Researcher: A tryptophan sits on a helix at the binding site of our target, acylphosphatase from Rhodococcus jostii. The binder is an antibody Fv.

The target sequence is MERMTAWVHGFVQGVGFRWWTRARALELGLVGYAANQKDGRVLVIAEGPRDKLETLLTLLRSGDTPGAVDLVVEQWDSARGDLTGFVER

The starting design is VH: EVQLLESGGGLVQPGGSLRLSCAASGFTFSDYAMSWVRQAPGKGLEWVSSINQDGSYIYYADSVKGRFTISRDNSKNTLYLQMNSLRAEDTAVYYCARWVVSDDDGSDGFDVWGQGTTVTVSS VL: QAVLTQPASLSASPGASASLTCTLRSGINVSRKIIYWYQQKPGSPPQYLLRYLSDSIKQQGSGVPSRFSGSKDASANAGILLISGLQSEDEADYYCMIFEGYDAVFGGGTKLTVL

Computed backbone of the complex, before any changes:
Amino acid sequence: MERMTAWVHGFVQGVGFRWWTRARALELGLVGYAANQKDGRVLVIAEGPRDKLETLLTLLRSGDTPGAVDLVVEQWDSARGDLTGFVER
Amino acid sequence: EVQLLESGGGLVQPGGSLRLSCAASGFTFSDYAMSWVRQAPGKGLEWVSSINQDGSYIYYADSVKGRFTISRDNSKNTLYLQMNSLRAEDTAVYYCARWVVSDDDGSDGFDVWGQGTTVTVSS
Amino acid sequence: QAVLTQPASLSASPGASASLTCTLRSGINVSRKIIYWYQQKPGSPPQYLLRYLSDSIKQQGSGVPSRFSGSKDASANAGILLISGLQSEDEADYYCMIFEGYDAVFGGGTKLTVL
């Protein structure tokens, strides 16, 4: 069980990106959240099996998202285990 | 009260230019991405262009790319659309629309629309 | 080929229900798209009604009556706007929309007549 922190840069607020991310994460059995940032980015925090997290990361970069993703910067850590469900923040 | 008010429409010949303005009030304009959406007479809605909060991301529909320029002046709470090389198919009511940006319940889409300004491109 | 297809018109009686469809073209799977719905009355700008991804991920617009609801028909690759208990003020044009990347893609609209 690992933790992915993904900073999503682009035109990604107000286009349904957080809802889309939640739907994809729930299909993968991941827990975490997607949150709009004041600077226009979206923060994605997800915990689960590494292969499922890598699938989510690939989807975020796929060009099939709502909006227009410019760049995704990711960081990997051990899961904390303090998250339940996947929500928009 | 949240309001958007478009202006600058009119009658213009093909190849001409117009500049549309959208005055925003009742909200913090710089917190919101904005779009232009148009509607030709008797036709449906067509997205034209979008600009994010600080203007760092700008996108156009293929039908207007290279001819139209979206911009904003956050100090004047105003959105702009510079339309050059106008064609008959650009004839429409042009709406200014606000994006939902920061919302704990995940709200998105166009929540506030102006009344529209009419552009007629005719010989 | 149009990305979203809506029937041009639909008629229904007061008190009845209307089911407005929004069919996505082949290659776009309705199950993964948020379907937005807008109402437009003559001489007025569009107004947001609701959006629907799934029964657990949906939102009603502020002040929109509960008789408006969204759903999907996966076998038809379509979003659905259901209006129950039709009233004369529901007579309007109805547009569906999806985001295809940064494009806000609208359907052609359905004129609903309440007779």
């Amino acid at each position: 069980m690992e933790r992915m922190t993904a900073w999503v840069h682009g035109f990604v607020q107000g286009v349904g990106f957080r809802w889309w991310t939640r739907a994809r994460a729930l299909e993968l059995g991941l827990v975490g959240y997607a949150a709009n940032q004041k600077d226009g980015r979206v923060l994605v925090i997800a915990e689960g099996p590494r292969d499922k997290l890598e699938t989510l990361l690939t989807l975020l970069r796929s060009g099939d998202t709502p909006g227009a993703v410019d760049l995704v910067v990711e960081q990997w850590d051990s899961a904390r285990g303090d998250l339940t469900g996947f929500v928009e923040r | 009260e949240v309001q958007l008010l478009e202006s600058g429409g009119g009658l213009v010949q093909p190849g001409g230019s117009l500049r549309l303005s959208c005055a925003a009030s009742g909200f913090t304009f710089s917190d919101y991405a904005m779009s232009w959406v148009r509607q030709a007479p008797g036709k449906g809605l067509e997205w034209v262009s979008s600009i994010n909060q600080d203007g760092s991301y700008i996108y156009y529909a293929d039908s207007v790319k290279g001819r139209f320029t979206i911009s904003r002046d956050n100090s004047k709470n105003t959105l702009y659309l510079q339309m050059n090389s106008l064609r008959a198919e650009d004839t429409a009511v042009y709406y200014c629309a606000r994006w939902v940006v920061s919302d704990d319940d995940g709200s998105d889409g166009f929540d506030v629309w102006g009344q529209g300004t009419t552009v007629t491109v005719s010989s | 080929q149009a990305v979203l297809t809506q029937p041009a018109s639909l008629s229904a009686s007061p008190g009845a229900s209307a089911s407005l469809t929004c069919t996505l073209r082949s290659g776009i799977n309705v199950s993964r798209k948020i379907i937005y719905w807008y109402q437009q009355k003559p001489g007025s700008p569009p107004q947001y009604l609701l959006r629907y991804l799934s029964d657990s991920i949906k939102q009603q617009g502020s002040g929109v009556p509960s008789r408006f609801s969204g759903s999907k028909d996966a076998s038809a690759n379509a979003g659905i706007l259901l209006i129950s208990g039709l009233q004369s003020e529901d007579e309007a044009d109805y547009y569906c929309m999806i985001f295809e990347g940064y494009d806000a893609v609208f359907g052609g609209g359905t004129k609903l007549t309440v007779l």

Modeller: That is target W19, which the light chain covers, while the heavy chain surrounds target F11. Both reach the target's Q13–G16 loop. However plausible, all structures and binding effects here are computed, not measured. Numbering is sequential along each chain; binder residues carry a chain label, and unlabelled residues are the target's.

Researcher: True or false: heavy-chain V101D with light-chain S31G would boost affinity.

Modeller: False; predicted affinity stays about level, so the starting design remains the current lead. In CDR-H3, aspartate trades valine's contact with Q13 for a salt bridge to R18 and hydrogen bonds to G14 and N36. But the pose shifts, and heavy-chain D108 and G109 lose loop contacts, perhaps cancelling the gain. Neither light-chain residue steadily touches the target.

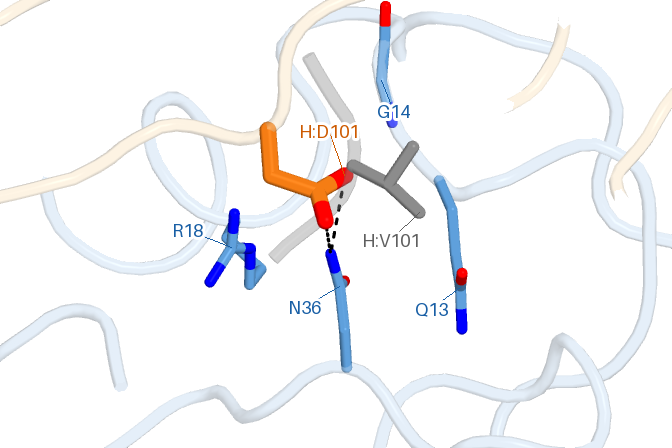
Heavy-chain V101D, with the old side chain gray, the new one orange, and target Q13, G14, R18 and N36 blue. These views use one predicted model apiece and draw its polar contacts as dashes; the description keeps to bonds found in a majority of the models.

Researcher: Should heavy-chain W99N go into the affinity-maturation round?

Modeller: Yes; it is predicted to boost binding and is carried forward. This CDR-H3 tryptophan lies against F11, G14 and V15, whereas asparagine hydrogen-bonds to the G14 backbone. A compact polar group may suit that accessible backbone better than a bulky ring.

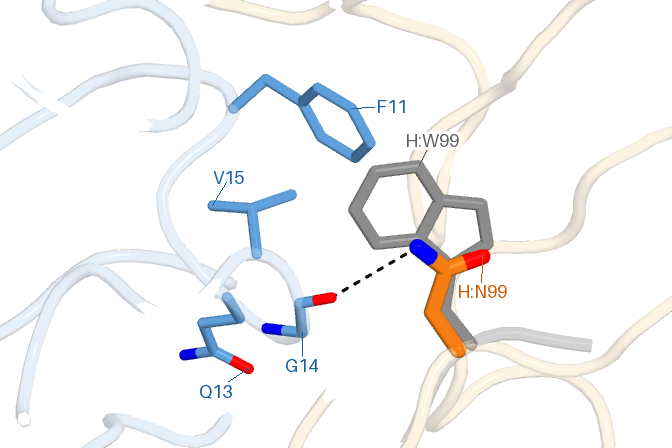
Heavy-chain W99N beside target F11, Q13, G14 and V15.

Researcher: Tell me whether heavy-chain A33P/V101D affects binding.

Modeller: It seems to: modelled binding improves, making this the current lead. Proline in CDR-H1 touches F11, as alanine does. Aspartate again exchanges Q13 for bonds to G14, R18 and N36. Neither swap is isolated, so the credit stays unassigned.

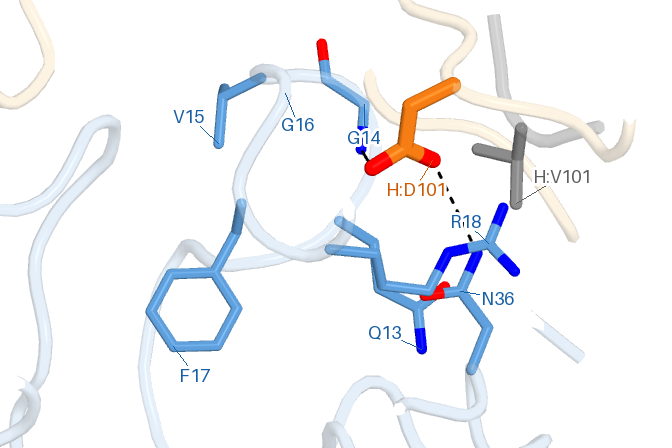
Heavy-chain V101D with target Q13 through R18 and N36.

Researcher: Briefly: light-chain I57F and binding?

Modeller: Impairs it, the prediction says. The CDR-L2 ring keeps isoleucine's helix contacts with W19, R22 and A23 and adds L26. However, light-chain Q59 leaves W19, and heavy-chain Y57 and light-chain Y102 leave F11, which may outweigh the extra reach.

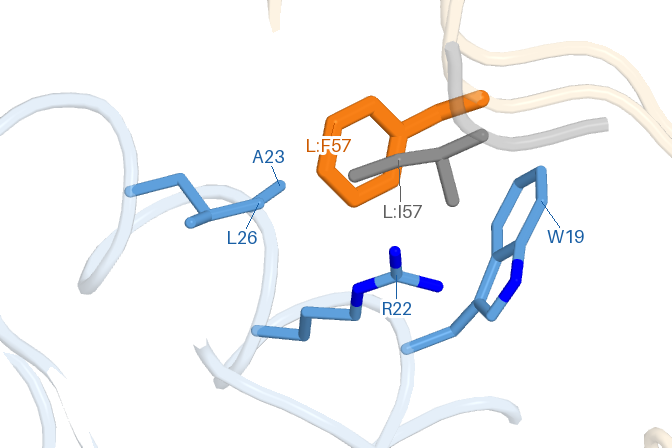
Light-chain I57F against target W19, R22, A23 and L26.

Researcher: True or false: heavy-chain Q53T/D101Y with light-chain R32Q makes a weaker binder.

Modeller: True, it is predicted to be far weaker. Threonine loses the hydrogen bond to Q13, tyrosine merely rests on N36 in place of aspartate's polar network, and glutamine trades a salt bridge with E27 for a hydrogen bond to R24. Any of these could contribute.

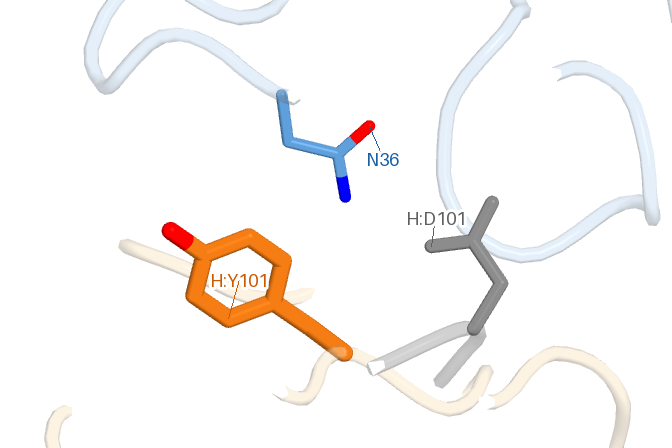
Heavy-chain D101Y beside target N36.

Researcher: True or false: heavy-chain D101G with light-chain F99R would raise affinity.

Modeller: False; computed affinity drops sharply. Glycine offers only a backbone hydrogen bond to N36. Arginine in CDR-L3 retains phenylalanine's V15 contact and adds G14 and P66, but a charge among these nonpolar neighbours may be costly.

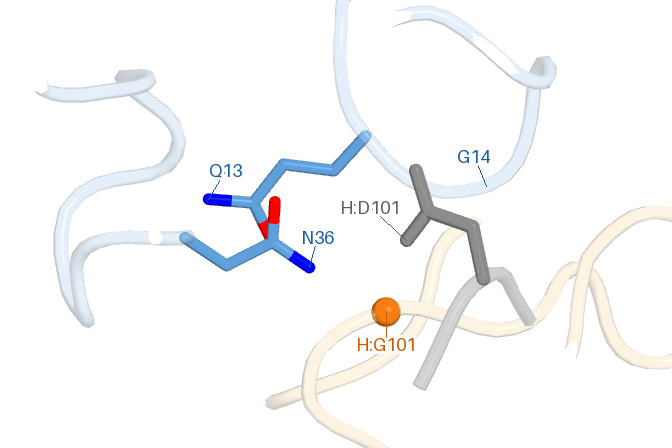
Heavy-chain D101G near target Q13, G14 and N36.

Researcher: Should light-chain I57H go into the maturation round?

Modeller: No; it is expected to undermine binding. Histidine keeps the helix contacts and adds hydrogen bonds to R22 and the W19 backbone, while light-chain I34 loses G16 and light-chain Q59 loses W19. The new bonds may not repay burying a polar ring.

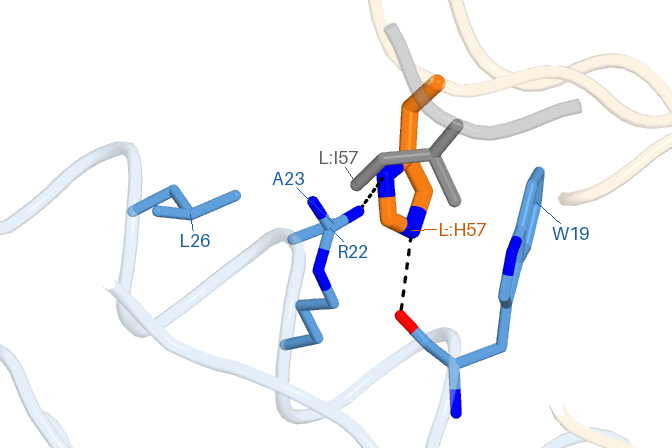
Light-chain I57H with target W19, R22, A23 and L26.

Researcher: Tell me whether heavy-chain D101Q affects binding.

Modeller: It seems to: predicted binding weakens. Glutamine only grazes Q13 and N36, giving up aspartate's hydrogen bonds and R18 salt bridge. Longer and uncharged, it probably fits this spot poorly.

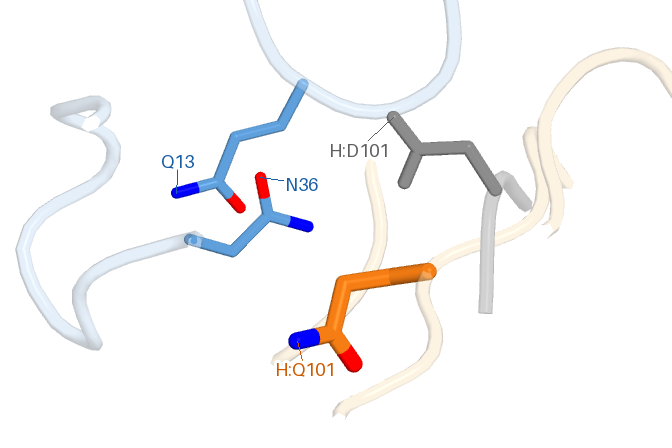
Heavy-chain D101Q near target Q13 and N36.

Researcher: Briefly: heavy-chain D103Y and binding?

Modeller: Impairs it, as modelled. This CDR-H3 aspartate only brushes R18, E88 and R89, and tyrosine settles against the last two. Meanwhile heavy-chain D101 loses its R18 salt bridge and N36 bond, suggesting that the ring disturbs its own loop.

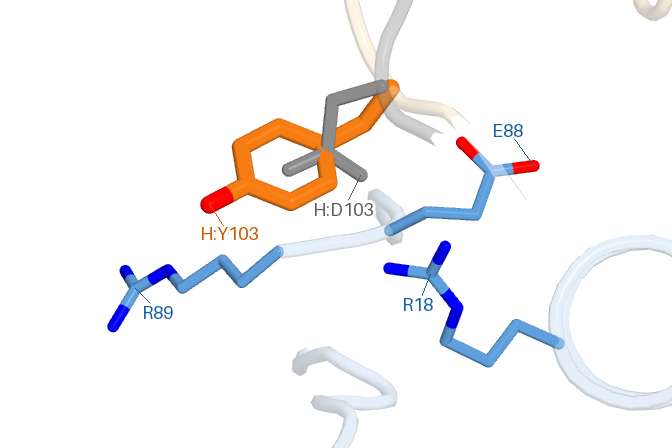
Heavy-chain D103Y with target R18, E88 and R89.

Researcher: True or false: heavy-chain V100P with light-chain G101Q weakens binding.

Modeller: True, by prediction. Proline presses closer to G14 than valine, and glutamine keeps the G67 backbone bond while adding a bond to G63. Yet heavy-chain D101 loses hold of G14, possibly because proline constrains CDR-H3, though either swap could be responsible.

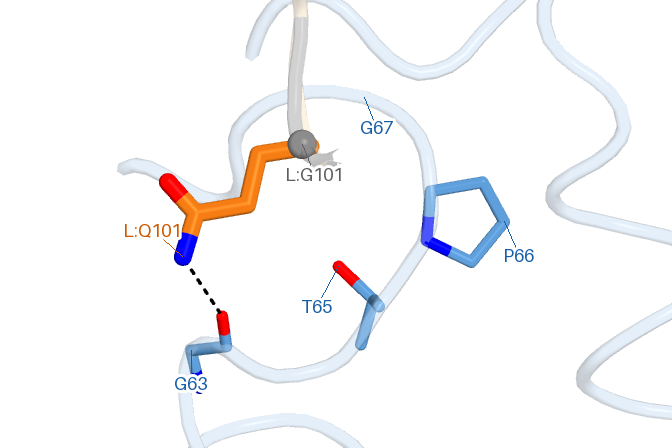
Light-chain G101Q beside target G63, T65, P66 and G67.

Researcher: True or false: light-chain F99M would boost affinity.

Modeller: False; predicted affinity goes down. Methionine still touches V15, but heavy-chain Y57 slips off F11. A rigid aromatic ring may support this interface better than a flexible chain.

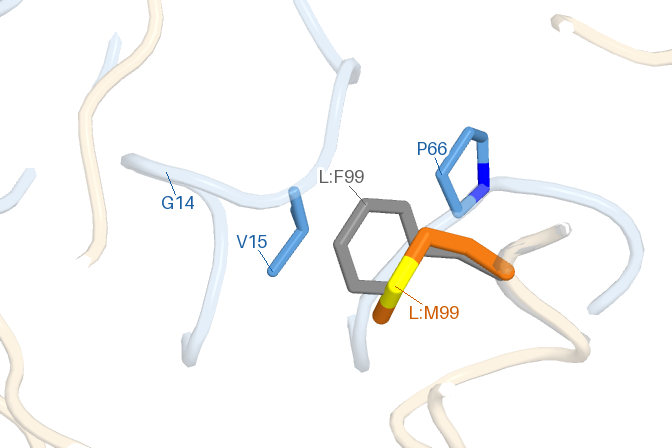
Light-chain F99M near target G14, V15 and P66.

Researcher: Should heavy-chain D101L with light-chain G101Y go forward?

Modeller: No; this mutant is modelled as weaker. Leucine replaces aspartate's polar bonds with a contact to Q13. Tyrosine keeps glycine's backbone bond and leans on G67 and A68, but neighbouring light-chain Y102 loses F11 and its own G67 bond.

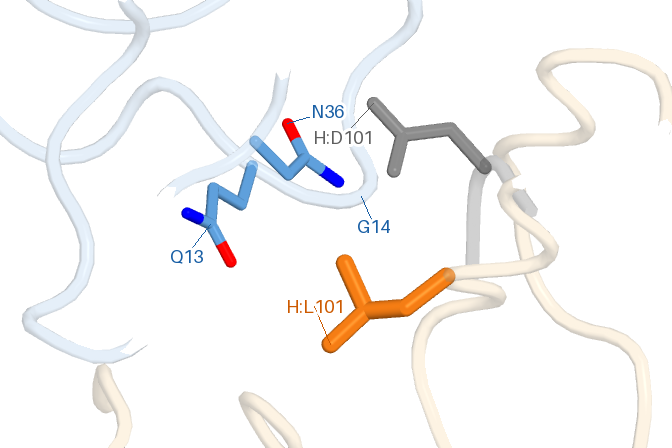
Heavy-chain D101L with target Q13, G14 and N36.

Researcher: Tell me whether heavy-chain D101G alone affects binding.

Modeller: It doesn't appear to in the prediction, and the current lead stays. Aspartate's side-chain bonds vanish, but glycine's backbone bonds to N36, and heavy-chain V100 and S102 bond to G14 and Q13, perhaps compensating. So the salt bridge looks dispensable, and the earlier sharp drop with this glycine points to light-chain F99R.

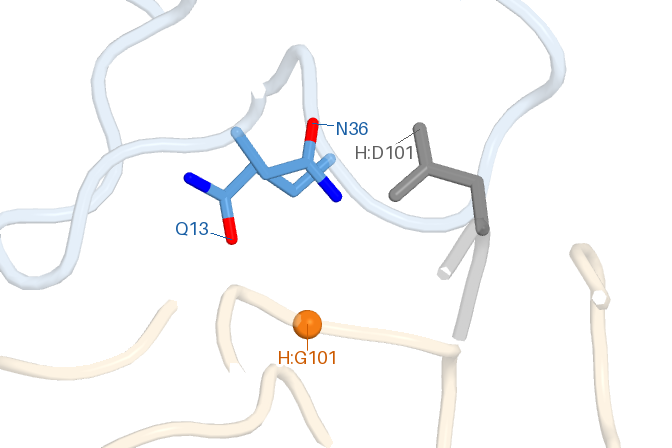
Heavy-chain D101G beside target Q13 and N36.

Researcher: Briefly: heavy-chain Y57G/D103S with light-chain F99R, and binding?

Modeller: A severe predicted loss. The mutant cannot be placed reliably, so its contacts explain nothing. Glycine does remove a CDR-H2 ring that touches G10 and F11 and hydrogen-bonds to D70, serine replaces a marginal contact, and the suspect arginine returns.

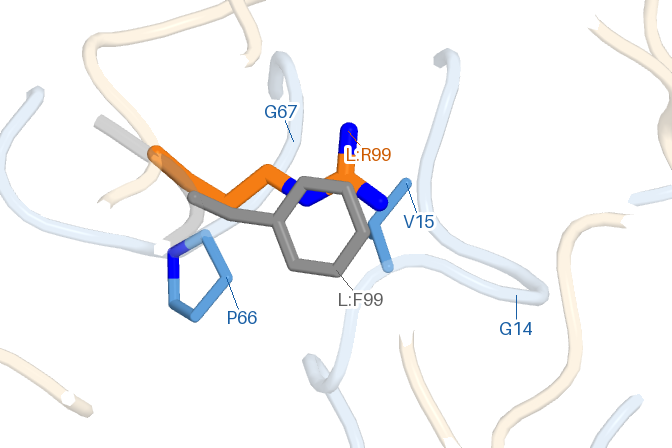
Light-chain F99R with target G14, V15, P66 and G67.

Researcher: True or false: heavy-chain V100A with light-chain I57F/Y102K makes a weaker binder.

Modeller: False, it is predicted to be stronger and becomes the current lead. Alanine, like valine, skims G14, and phenylalanine again reaches L26. Lysine gives up tyrosine's F11 contact and G67 bond. Elsewhere, light-chain K33 gains a salt bridge to D64, and light-chain R32 a hydrogen bond to W20. Since phenylalanine alone fares worse, context seems to matter, but no single swap earns the credit.

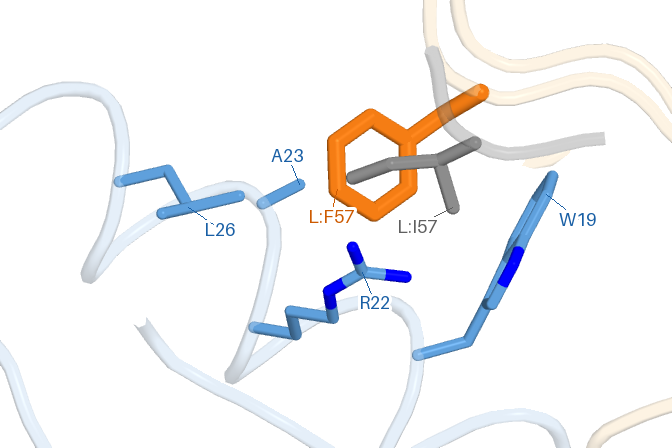
Light-chain I57F beside target W19, R22, A23 and L26.

Researcher: True or false: heavy-chain D101S with light-chain Y36W would raise affinity.

Modeller: False; computed affinity falls steeply. Serine hydrogen-bonds to R18 and N36 but lacks aspartate's hold on G14 and G16. Tryptophan in CDR-L1 presses on V15 and G16, which tyrosine hardly reaches. It may crowd the loop, though the two effects cannot be separated.

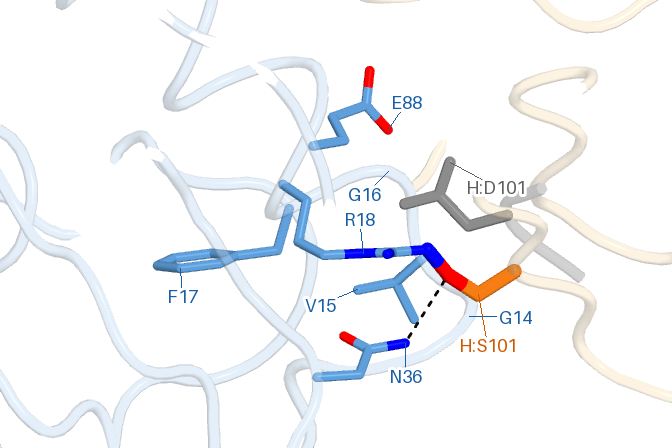
Heavy-chain D101S with target G14 through R18, N36 and E88.

Researcher: Should heavy-chain D101G with light-chain F57Y/F99R go into the maturation round?

Modeller: No; predicted binding is much weaker. Tyrosine preserves phenylalanine's helix contacts, glycine bonds only to N36, and arginine again reaches the G14 backbone. The pose shifts and heavy-chain N99 loses its G14 bond, consistent with arginine disrupting this patch.

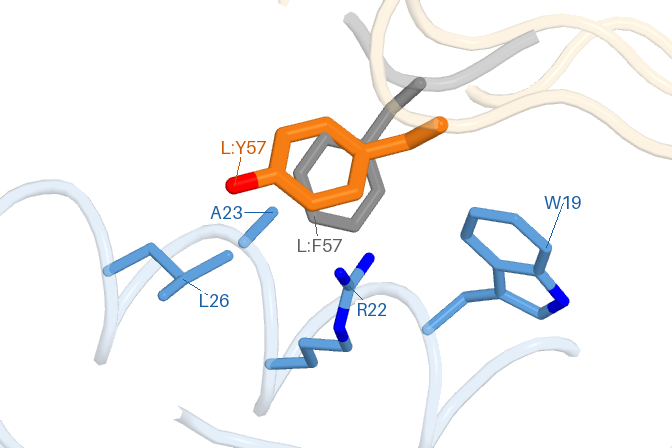
Light-chain F57Y against target W19, R22, A23 and L26.

Researcher: Which design ranks highest overall?

Modeller: The one with heavy-chain A33P/W99N/V100A/V101D and light-chain I57F/Y102K, predicted to bind far better than the start, with a confidently modelled interface.

Its sequence is VH: EVQLLESGGGLVQPGGSLRLSCAASGFTFSDYPMSWVRQAPGKGLEWVSSINQDGSYIYYADSVKGRFTISRDNSKNTLYLQMNSLRAEDTAVYYCARNADSDDDGSDGFDVWGQGTTVTVSS VL: QAVLTQPASLSASPGASASLTCTLRSGINVSRKIIYWYQQKPGSPPQYLLRYLSDSFKQQGSGVPSRFSGSKDASANAGILLISGLQSEDEADYYCMIFEGKDAVFGGGTKLTVL

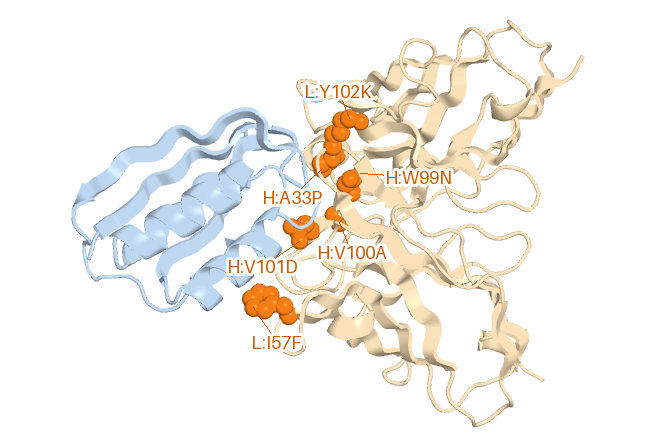
The whole final complex, target pale blue and binder pale orange, with side chains that differ from the start as orange spheres.

Researcher: What does this target want from a binder?

Modeller: The predictions favor covering both of its prominent aromatics: F11 with heavy-chain P33, Y57 and Y59, and W19 with light-chain I34, R51, L53 and a nonpolar residue at light-chain 57, where phenylalanine is favored only alongside its companion swaps. At the edge, light-chain G101 pairs with the target backbone and light-chain K33 with D64.

Along the Q13–G16 loop, they favor compact backbone partners, namely asparagine at heavy-chain 99 and aspartate at heavy-chain 101, where glycine is also tolerated. Light-chain F99 supplies the ring against V15. They disfavor larger side chains at heavy-chain 101, tyrosine at heavy-chain 103, histidine at light-chain 57, and methionine or especially arginine at light-chain 99.